The target is a DUF2384 domain-containing protein from Marinobacter.

Target sequence: MHHPPWKLRRLGGGHHQVILGYTHKCDNRNRRYAMDAATQQSRRDAAFQILTTWRLDPQQKDQLLDEYENVLSVLSIADSLYAIYEGDADRASRWPSRPNAAFGGQTPLEAMLSGDCERVRKYLKYHVYNA

Starting antibody Fv, with the heavy and light chains each numbered sequentially: VH: EVQLVESGGGLIQPGGSLRLSCSASEFTLSKYATTWVRQAPGKGLEWVSIIGRFAEIDYADSVKGRFSISRDDSRNTLYLQMNSLRAEDTAVYYCARGPGRSQRRAVGFAFDIWGQGTMVTVSS VL: QSALTQPPSASGSPGQSVTISCTGTRSDVGNFGRVSWYQQHPGKAPKLIISEVNKRPSGVPARFSGSKSGNRASLTVSGLQTEDEADYYCSSANTRTDELVFGTGTKVTVL

Predicted complex (target, then binder):
Amino acid sequence: MHHPPWKLRRLGGGHHQVILGYTHKCDNRNRRYAMDAATQQSRRDAAFQILTTWRLDPQQKDQLLDEYENVLSVLSIADSLYAIYEGDADRASRWPSRPNAAFGGQTPLEAMLSGDCERVRKYLKYHVYNA
Amino acid sequence: EVQLVESGGGLIQPGGSLRLSCSASEFTLSKYATTWVRQAPGKGLEWVSIIGRFAEIDYADSVKGRFSISRDDSRNTLYLQMNSLRAEDTAVYYCARGPGRSQRRAVGFAFDIWGQGTMVTVSS
Amino acid sequence: QSALTQPPSASGSPGQSVTISCTGTRSDVGNFGRVSWYQQHPGKAPKLIISEVNKRPSGVPARFSGSKSGNRASLTVSGLQTEDEADYYCSSANTRTDELVFGTGTKVTVL
């Protein structure tokens, strides 16, 4: 695991630190303790902002973020897209809504909404780490 | 040798369907952007469809809803399913290889390997 | 997406230079567009001769060069030879939509 080299434009501010377990309100005193409910809410807020840049409607965002495992997957997917597109936030935000050959011609968003966030996360991790 | 070979062209009536294949030798298709480009007799090159290097799919407006691009990684083969064919779809169809996913910066869509094409004729 | 505009023909005598223009928009040629050029002899598949505006792939003669200014890209064939008689196409992607577009094509005749 390494630090992401880029940020999505909509992830600006302190929300990008999700891989380290705490994204905002994190400072040197608190970074090692970022496992509480405030951390989970901070991650949900960051994931909600990311899903807004992917143009999901409110019901779809609520559906995805109902499960905390999906919150973590969204954050990981966003970090991977940022790395893949070398910080081009516009291209990174368009990938989830485009039909994709790795998902049988479905969009990655459709796969995520049908419960397959882990498959999308793993696909992108392959390109980041196996490259 | 590194090459692409198209097949599946032929004569078909309007409204018919064909599936084109593009087999890759000595490189892995899924590591590259791959595209279909067509050329009507006596005319210029026209982009049809692409699978990008991160597997994203796109189509020209003229074929959206009628054509479907896909790839079978186990067979190292790119496909173009063409439905509801029209006379204006008559062309030589080429497949071509674009940028690889190991390239560190965007190079645009430069296609360095082309097949020799397969002819599709849509005529009554 | 509209095709990129090229002159329909260009000609020159052996040893002369021919320059082919490729005119697009801010969204495809102008902004960060990475224009490529293809040579096509009759009955053959296209061959990449310039990528990224001005890069020659291995095996392409140094007499082929490319440039870009504003919404206009150019291919120059210097020291024209009889085998350079072919059709030439530019290509780029729309940087907002990623749609691929080809130019209308230029037939180069060697006199």
């Amino acid at each position: 695991m390494h630090h992401p080299p880029w940020k999505l434009r909509r992830l600006g501010g302190g929300h990008h630190q999700v891989i380290l377990g705490y994204t905002h309100k994190c400072d040197n005193r608190n970074r090692r303790y970022a496992m509480d409910a405030a951390t989970q809410q901070s991650r949900r807020d960051a994931a909600f902002q990311i899903l807004t840049t992917w143009r999901l409607d409110p019901q779809q965002k609520d559906q995805l973020l109902d499960e905390y495992e999906n919150v973590l997957s969204v954050l990981s997917i966003a970090d991977s897209l940022y790395a893949i597109y070398e910080g081009d936030a516009d291209r990174a935000s368009r990938w989830p809504s485009r039909p994709n050959a790795a998902f049988g011609g479905q969009t990655p968003l459709e796969a995520m909404l049908s419960g397959d966030c882990e498959r999308v996360r793993k696909y992108l991790k392959y390109h980041v780490y196996n490259a | 040798e590194v090459q692409l070979v198209e097949s599946g062209g032929g004569l078909i009536q309007p409204g018919g369907s064909l599936r084109l294949s593009c087999s890759a030798s000595e490189f892995t298709l899924s590591k590259y952007a791959t595209t279909w480009v067509r050329q009507a007799p006596g005319k210029g090159l026209e982009w049809v469809s692409i699978i990008g290097r991160f597997a994203e799919i796109d189509y020209a407006d003229s074929v959206k809803g009628r054509f479907s691009i896909s790839r079978d990684d186990s067979r190292n083969t790119l496909y173009l399913q063409m439905n509801s064919l029209r006379a204006e779809d008559t062309a030589v169809y080429y497949c071509a290889r674009g940028p690889g996913r190991s390239q560190r910066r965007a190079v645009g869509f430069a296609f360095d390997i082309w097949g020799q094409g397969t002819m599709v004729t849509v005529s009554s | 997406q509209s095709a990129l505009t090229q002159p329909p023909s260009a000609s020159g005598s052996p040893g002369q230079s021919v320059t082919i223009s490729c005119t697009g928009t801010r969204s495809d040629v102008g902004n960060f567009g990475r224009v490529s050029w293809y040579q096509q002899h009759p009955g053959k598949a296209p061959k990449l001769i310039i990528s990224e505006v001005n890069k020659r792939p291995s095996g392409v003669p140094a007499r082929f060069s490319g440039s870009k200014s504003g919404n206009r890209a150019s291919l120059t064939v210097s020291g024209l030879q009889t085998e350079d008689e072919a059709d030439y196409y530019c290509s780029s992607a729309n940087t907002r939509t990623d749609e691929l577009v080809f130019g209308t094509g230029t037939k180069v005749t060697v006199l």

Every structure and outcome here reflects a computed view of the interface, and none is a laboratory measurement.

In the heavy A55M variant, recognition of the target is predicted to be far poorer. Heavy A55, in CDR-H2, rests against target A101, and their backbones share a hydrogen bond. With methionine there, the antibody has no reliable placement on the target. Backbones this close probably leave little room for a long side chain. The starting design remains the baseline.

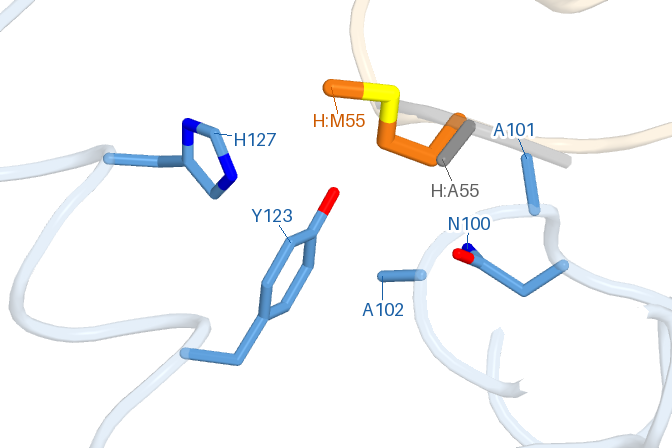
Heavy A55M near target N100, A101, A102, Y123 and H127, with the old side chain gray, the new one orange and the target's residues blue. Each close-up shows one of several predicted models, with close polar atoms joined by dashes; the text goes by what most predictions agree on, which may be fewer bonds.

The next step pairs heavy E56Y with light D98N, and its predicted effect on binding is a severe impairment. In the baseline, heavy E56 lies against target R98, while light D98 in CDR-L3 forms salt bridges with target R91, R94 and R98. The variant yields no trustworthy complex. Removing two negative charges beside an arginine cluster is a plausible cause, though neither swap can be blamed individually. Both are dropped.

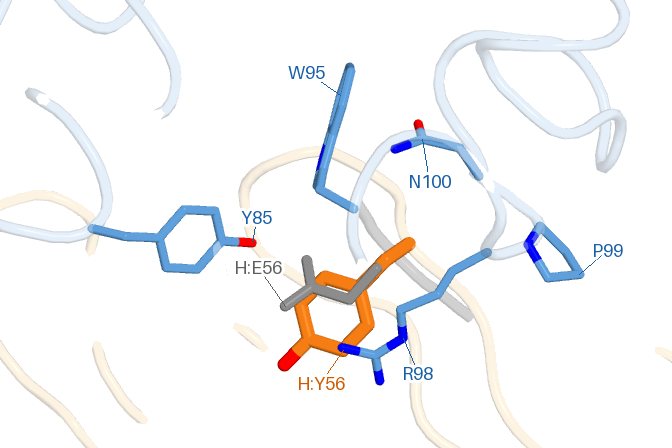
Heavy E56Y, overlaid on the baseline's pose, with target Y85, W95, R98, P99 and N100.

When heavy A55Y and light R96E are applied, contact with the target is expected to weaken sharply. Heavy A55 sits snugly against target A101, whereas light R96 only grazes target R94, and the variant's binding geometry is too uncertain to read. Given the methionine result, crowding by tyrosine is the likelier explanation, but the charge reversal may contribute. The baseline stands.

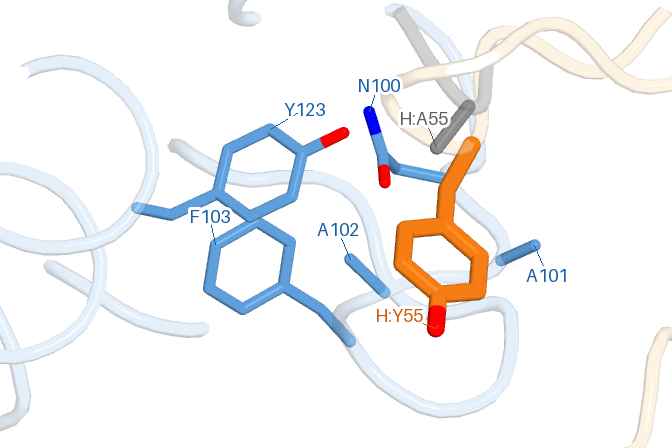
Heavy A55Y, overlaid on the baseline's pose, with target N100, A101, A102, F103 and Y123.

Put briefly, the prediction for heavy I57Y is much worse. Heavy I57 pairs its backbone with that of target P99 and lays its side chain along target P99, N100 and A101. No dependable arrangement emerges with tyrosine. A compact, branched side chain seems to suit this loop, where a long aromatic one may disturb the backbone pairing. Isoleucine stays.

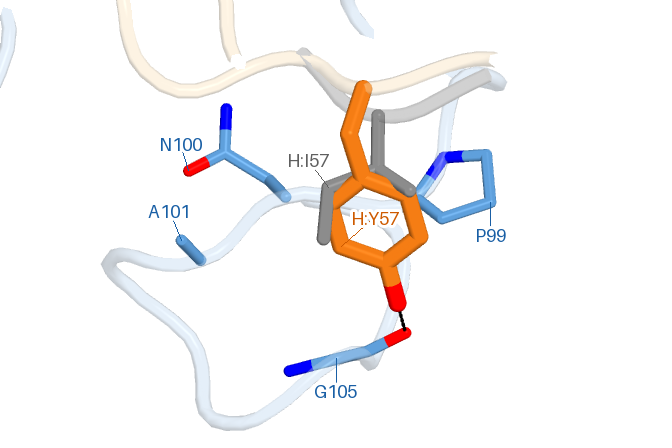
Heavy I57Y beside target P99, N100, A101 and G105.

Swap in heavy F54L/R105A and the antibody ends up a stronger predicted binder. Heavy F54 touches target I84 and Y85, and leucine keeps that packing while also reaching target W95 and H127. Its backbone still hydrogen bonds to target W95 and N100, though the bond to Y123 is absent. In CDR-H3, heavy R105 merely brushes target E86, whereas alanine settles against target Y85 and makes a backbone hydrogen bond to target R91.

Elsewhere, heavy E56 now meets target W95, light D98 leans on target R98, and the backbone of light T95 bonds to target R94. The smaller side chains may let the surfaces seat more closely, but their contributions cannot be separated. Both swaps enter the baseline.

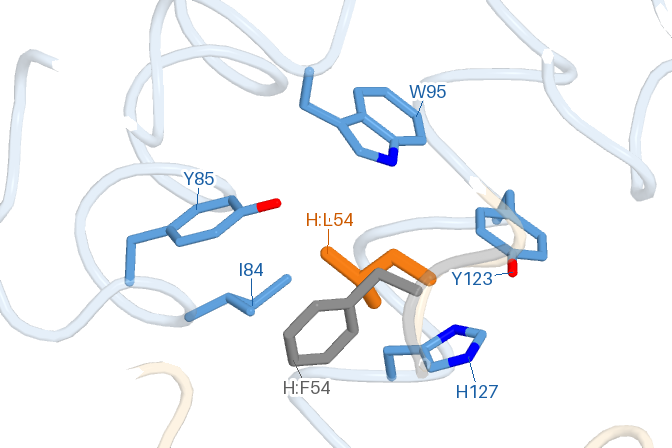
Heavy F54L among target I84, Y85, W95, Y123 and H127.

If we introduce heavy G108E, we see tighter computed binding. Neither glycine nor glutamate makes a persistent contact with the target from this CDR-H3 position, so the contacts do not explain the gain. Added negative charge might complement the site's arginines from a distance. The swap is carried forward.

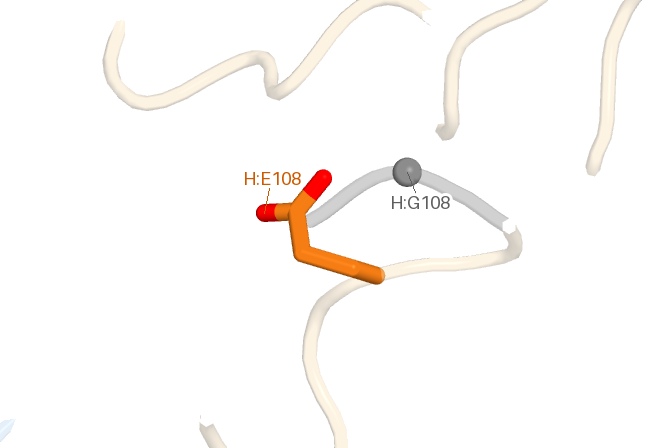
Heavy G108E, with no target residue close enough to be drawn.

In the heavy A55S/A106M variant, predicted recognition of the target is essentially unchanged. Heavy S55 preserves alanine's backbone bond to target A101 and its packing against target A101 and A102, and adds a hydrogen bond to target Y123. Heavy A106 skims target I84, Y85 and R91, and methionine makes equally faint contact with target E86. The backbone of heavy L54 gains a bond to target Y123, while that of light R96 loses one to target R94. Serine appears small enough to fit, but the pair offers no clear advantage and is not kept.

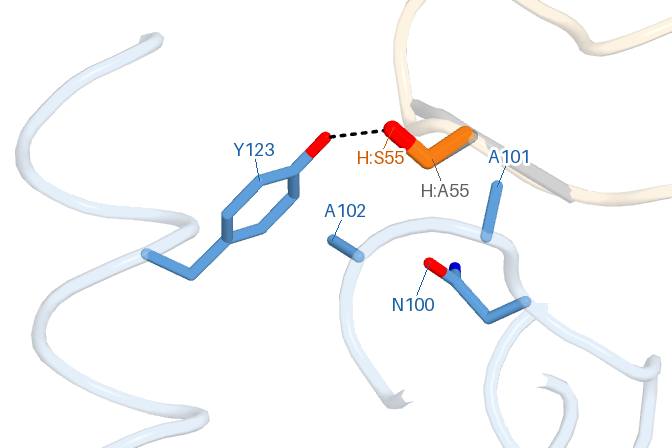
Heavy A55S with target N100, A101, A102 and Y123.

For heavy A55F, the modelled effect on binding is a large impairment. Phenylalanine retains the backbone bond and packing with target A101 but loses target A102, and the antibody shifts on the target. Heavy I51 leaves target A101, and heavy L54 gives up its contact with target L124 and its backbone bond to target W95. New hydrogen bonds, from the heavy L54 backbone to target Y123 and from heavy E56 to target Y85, evidently do not compensate. The ring seems to be accommodated only by displacing its neighbors, and alanine is retained.

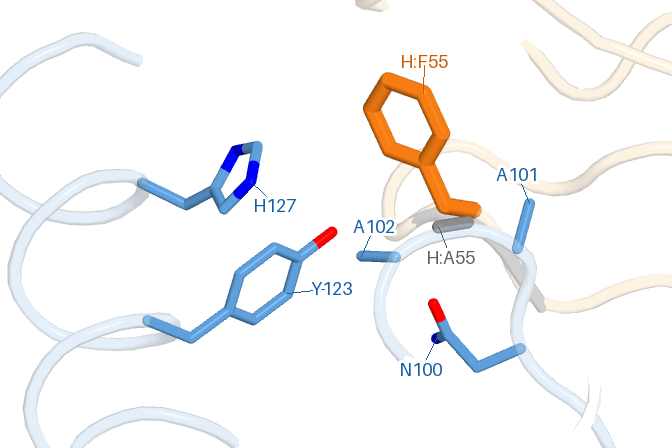
Heavy A55F with target N100, A101, A102, Y123 and H127.

When light R96K/L100V is applied, contact with the target is expected to strengthen. Light K96 makes the same backbone hydrogen bond to target R94 as arginine does, and light position 100 has no lasting target contact with either side chain. The visible change lies elsewhere, as heavy E108 now forms a salt bridge with target R91. A subtle adjustment between CDR-L3 and CDR-H3 could be responsible, although it cannot be assigned to either swap. Both join the baseline.

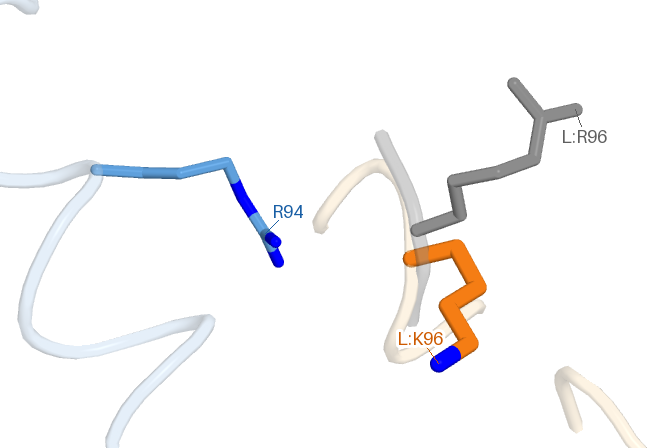
Light R96K next to target R94.

In a word, the prediction for heavy L54G is worse. In this baseline, heavy L54 fills a largely hydrophobic pocket lined by target I84, Y85, W95, L124 and H127. Glycine keeps the backbone bonds to target W95 and N100 but forfeits that packing and the bond to target Y123. Heavy A55 also draws away from target A101 and A102, and heavy E56 from target W95.

Heavy R53 moves against target I84 and Y85, and heavy E56 bonds to target Y85, but these appear to be poor substitutes for a filled pocket. The leucine side chain probably steadies the surrounding loop as well, and it stays.

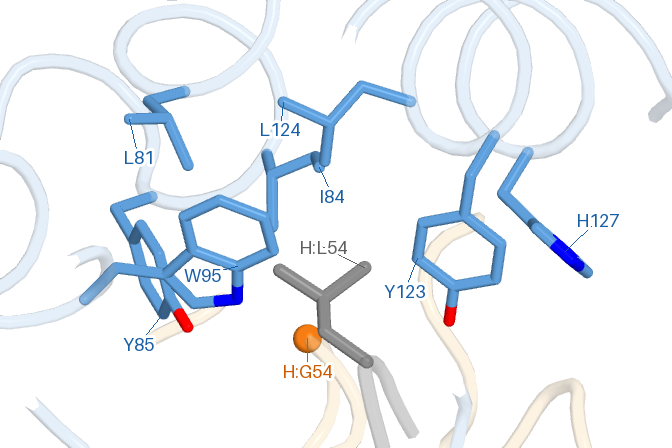
Heavy L54G among target L81, I84, Y85, W95, Y123, L124 and H127.

Swap in heavy L54Q and light T95S, and the antibody ends up a far weaker predicted binder. Glutamine still touches target I84 and W95 and keeps the backbone bonds to target W95 and N100, but it loses target Y85, L124 and H127 and the bond to target Y123. Light S95 only grazes target R94, where threonine makes a backbone hydrogen bond, and heavy R53 loses its bond to the backbone of target I84. Burying a polar amide in a hydrophobic pocket is probably costly, though the light chain swap may share the blame. Neither is kept.

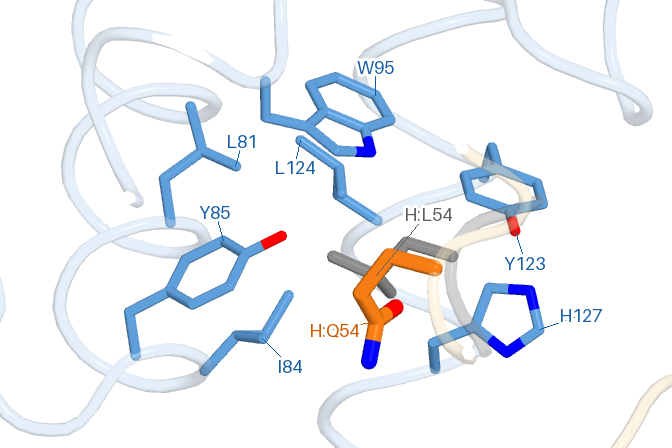
Heavy L54Q among target L81, I84, Y85, W95, Y123, L124 and H127.

If we introduce heavy S102T, computed binding holds about steady. Serine and threonine both make only glancing contact from CDR-H3 with N130 and A131 at the target's C-terminus. An extra methyl group apparently matters little at this edge, and the baseline keeps serine.

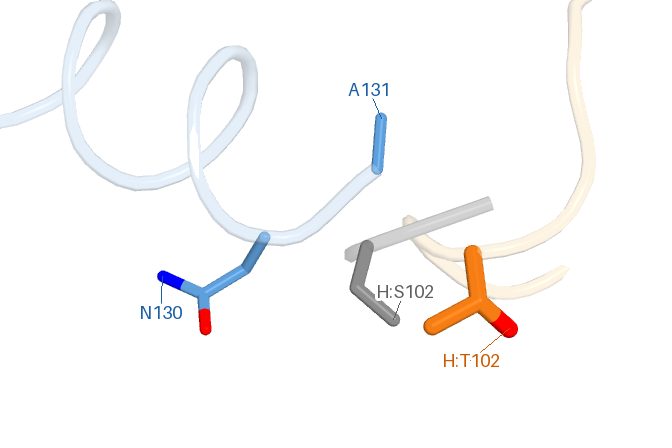
Heavy S102T near target N130 and A131.

In the heavy D58I variant, recognition of the target is predicted to be better. Heavy D58, in CDR-H2, forms a salt bridge with target R98. Isoleucine packs against that arginine instead, and the backbone of light T97 gains a hydrogen bond to it. Arginine offers a hydrocarbon stem and a flat face as well as a charge. Since light D98 already pairs with that charge, a nonpolar neighbor may be worth more than another carboxylate that must shed water. This variant becomes the baseline.

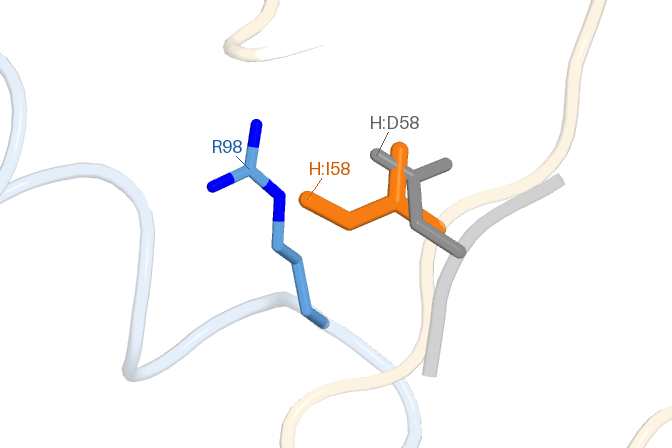
Heavy D58I beside target R98.

For heavy I58E, the predicted effect on binding is an impairment. Glutamate restores a salt bridge with target R98, but the isoleucine packing disappears, along with the bond from light T97. Both acidic residues thus fare worse than isoleucine, which suggests that aspartate's shorter reach is not the issue and that this position favors packing over charge pairing. Isoleucine is retained.

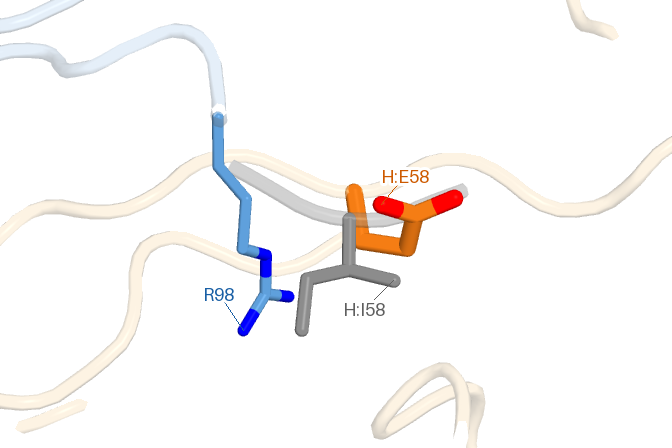
Heavy I58E beside target R98.

The best design overall carries heavy F54L/D58I/R105A/G108E and light R96K/L100V. It is predicted to be far better than the starting antibody, and its interface is modelled with confidence.

Final sequence: VH: EVQLVESGGGLIQPGGSLRLSCSASEFTLSKYATTWVRQAPGKGLEWVSIIGRLAEIIYADSVKGRFSISRDDSRNTLYLQMNSLRAEDTAVYYCARGPGRSQRAAVEFAFDIWGQGTMVTVSS VL: QSALTQPPSASGSPGQSVTISCTGTRSDVGNFGRVSWYQQHPGKAPKLIISEVNKRPSGVPARFSGSKSGNRASLTVSGLQTEDEADYYCSSANTKTDEVVFGTGTKVTVL

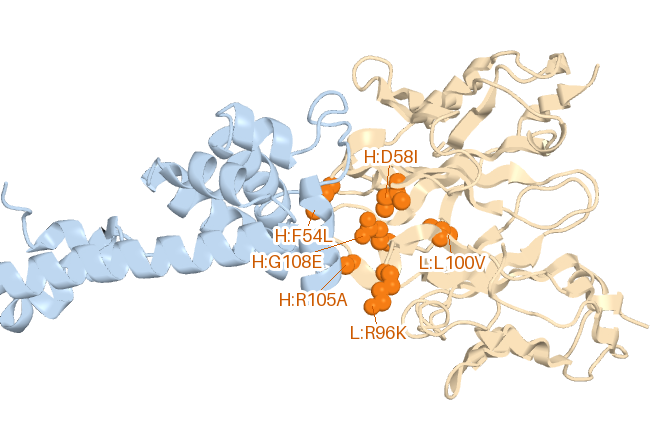
The whole final complex, with the target pale blue, the binder pale orange and the side chains that differ from the start shown as orange spheres.

Against this target, the predictions favor an interface built around a closely fitted CDR-H2. Heavy position 54 calls for a hydrophobic side chain such as leucine to fill the pocket formed by target I84, Y85, W95, L124 and H127. Heavy 55 and 57 pair their backbones with the target loop from P99 to A101, and do best with a small residue at 55 (alanine, or possibly serine) and isoleucine at 57.

Around target R91, R94 and R98, the predictions favor a mixture of charge and packing. Light D98 and heavy E108 supply salt bridges, the CDR-L3 backbone supplies hydrogen bonds, and heavy E56 and I58 lie against target R98. Heavy A105, light K96 and light V100 belong to favorable pairs of swaps, though none is tested alone.

The changes to avoid are bulk at heavy 55, tyrosine at heavy 57, an emptied pocket at heavy 54 and an acid at heavy 58. On the less direct evidence of paired swaps, the predictions also discourage a polar side chain at heavy 54 and the joint removal of the charges at heavy E56 and light D98.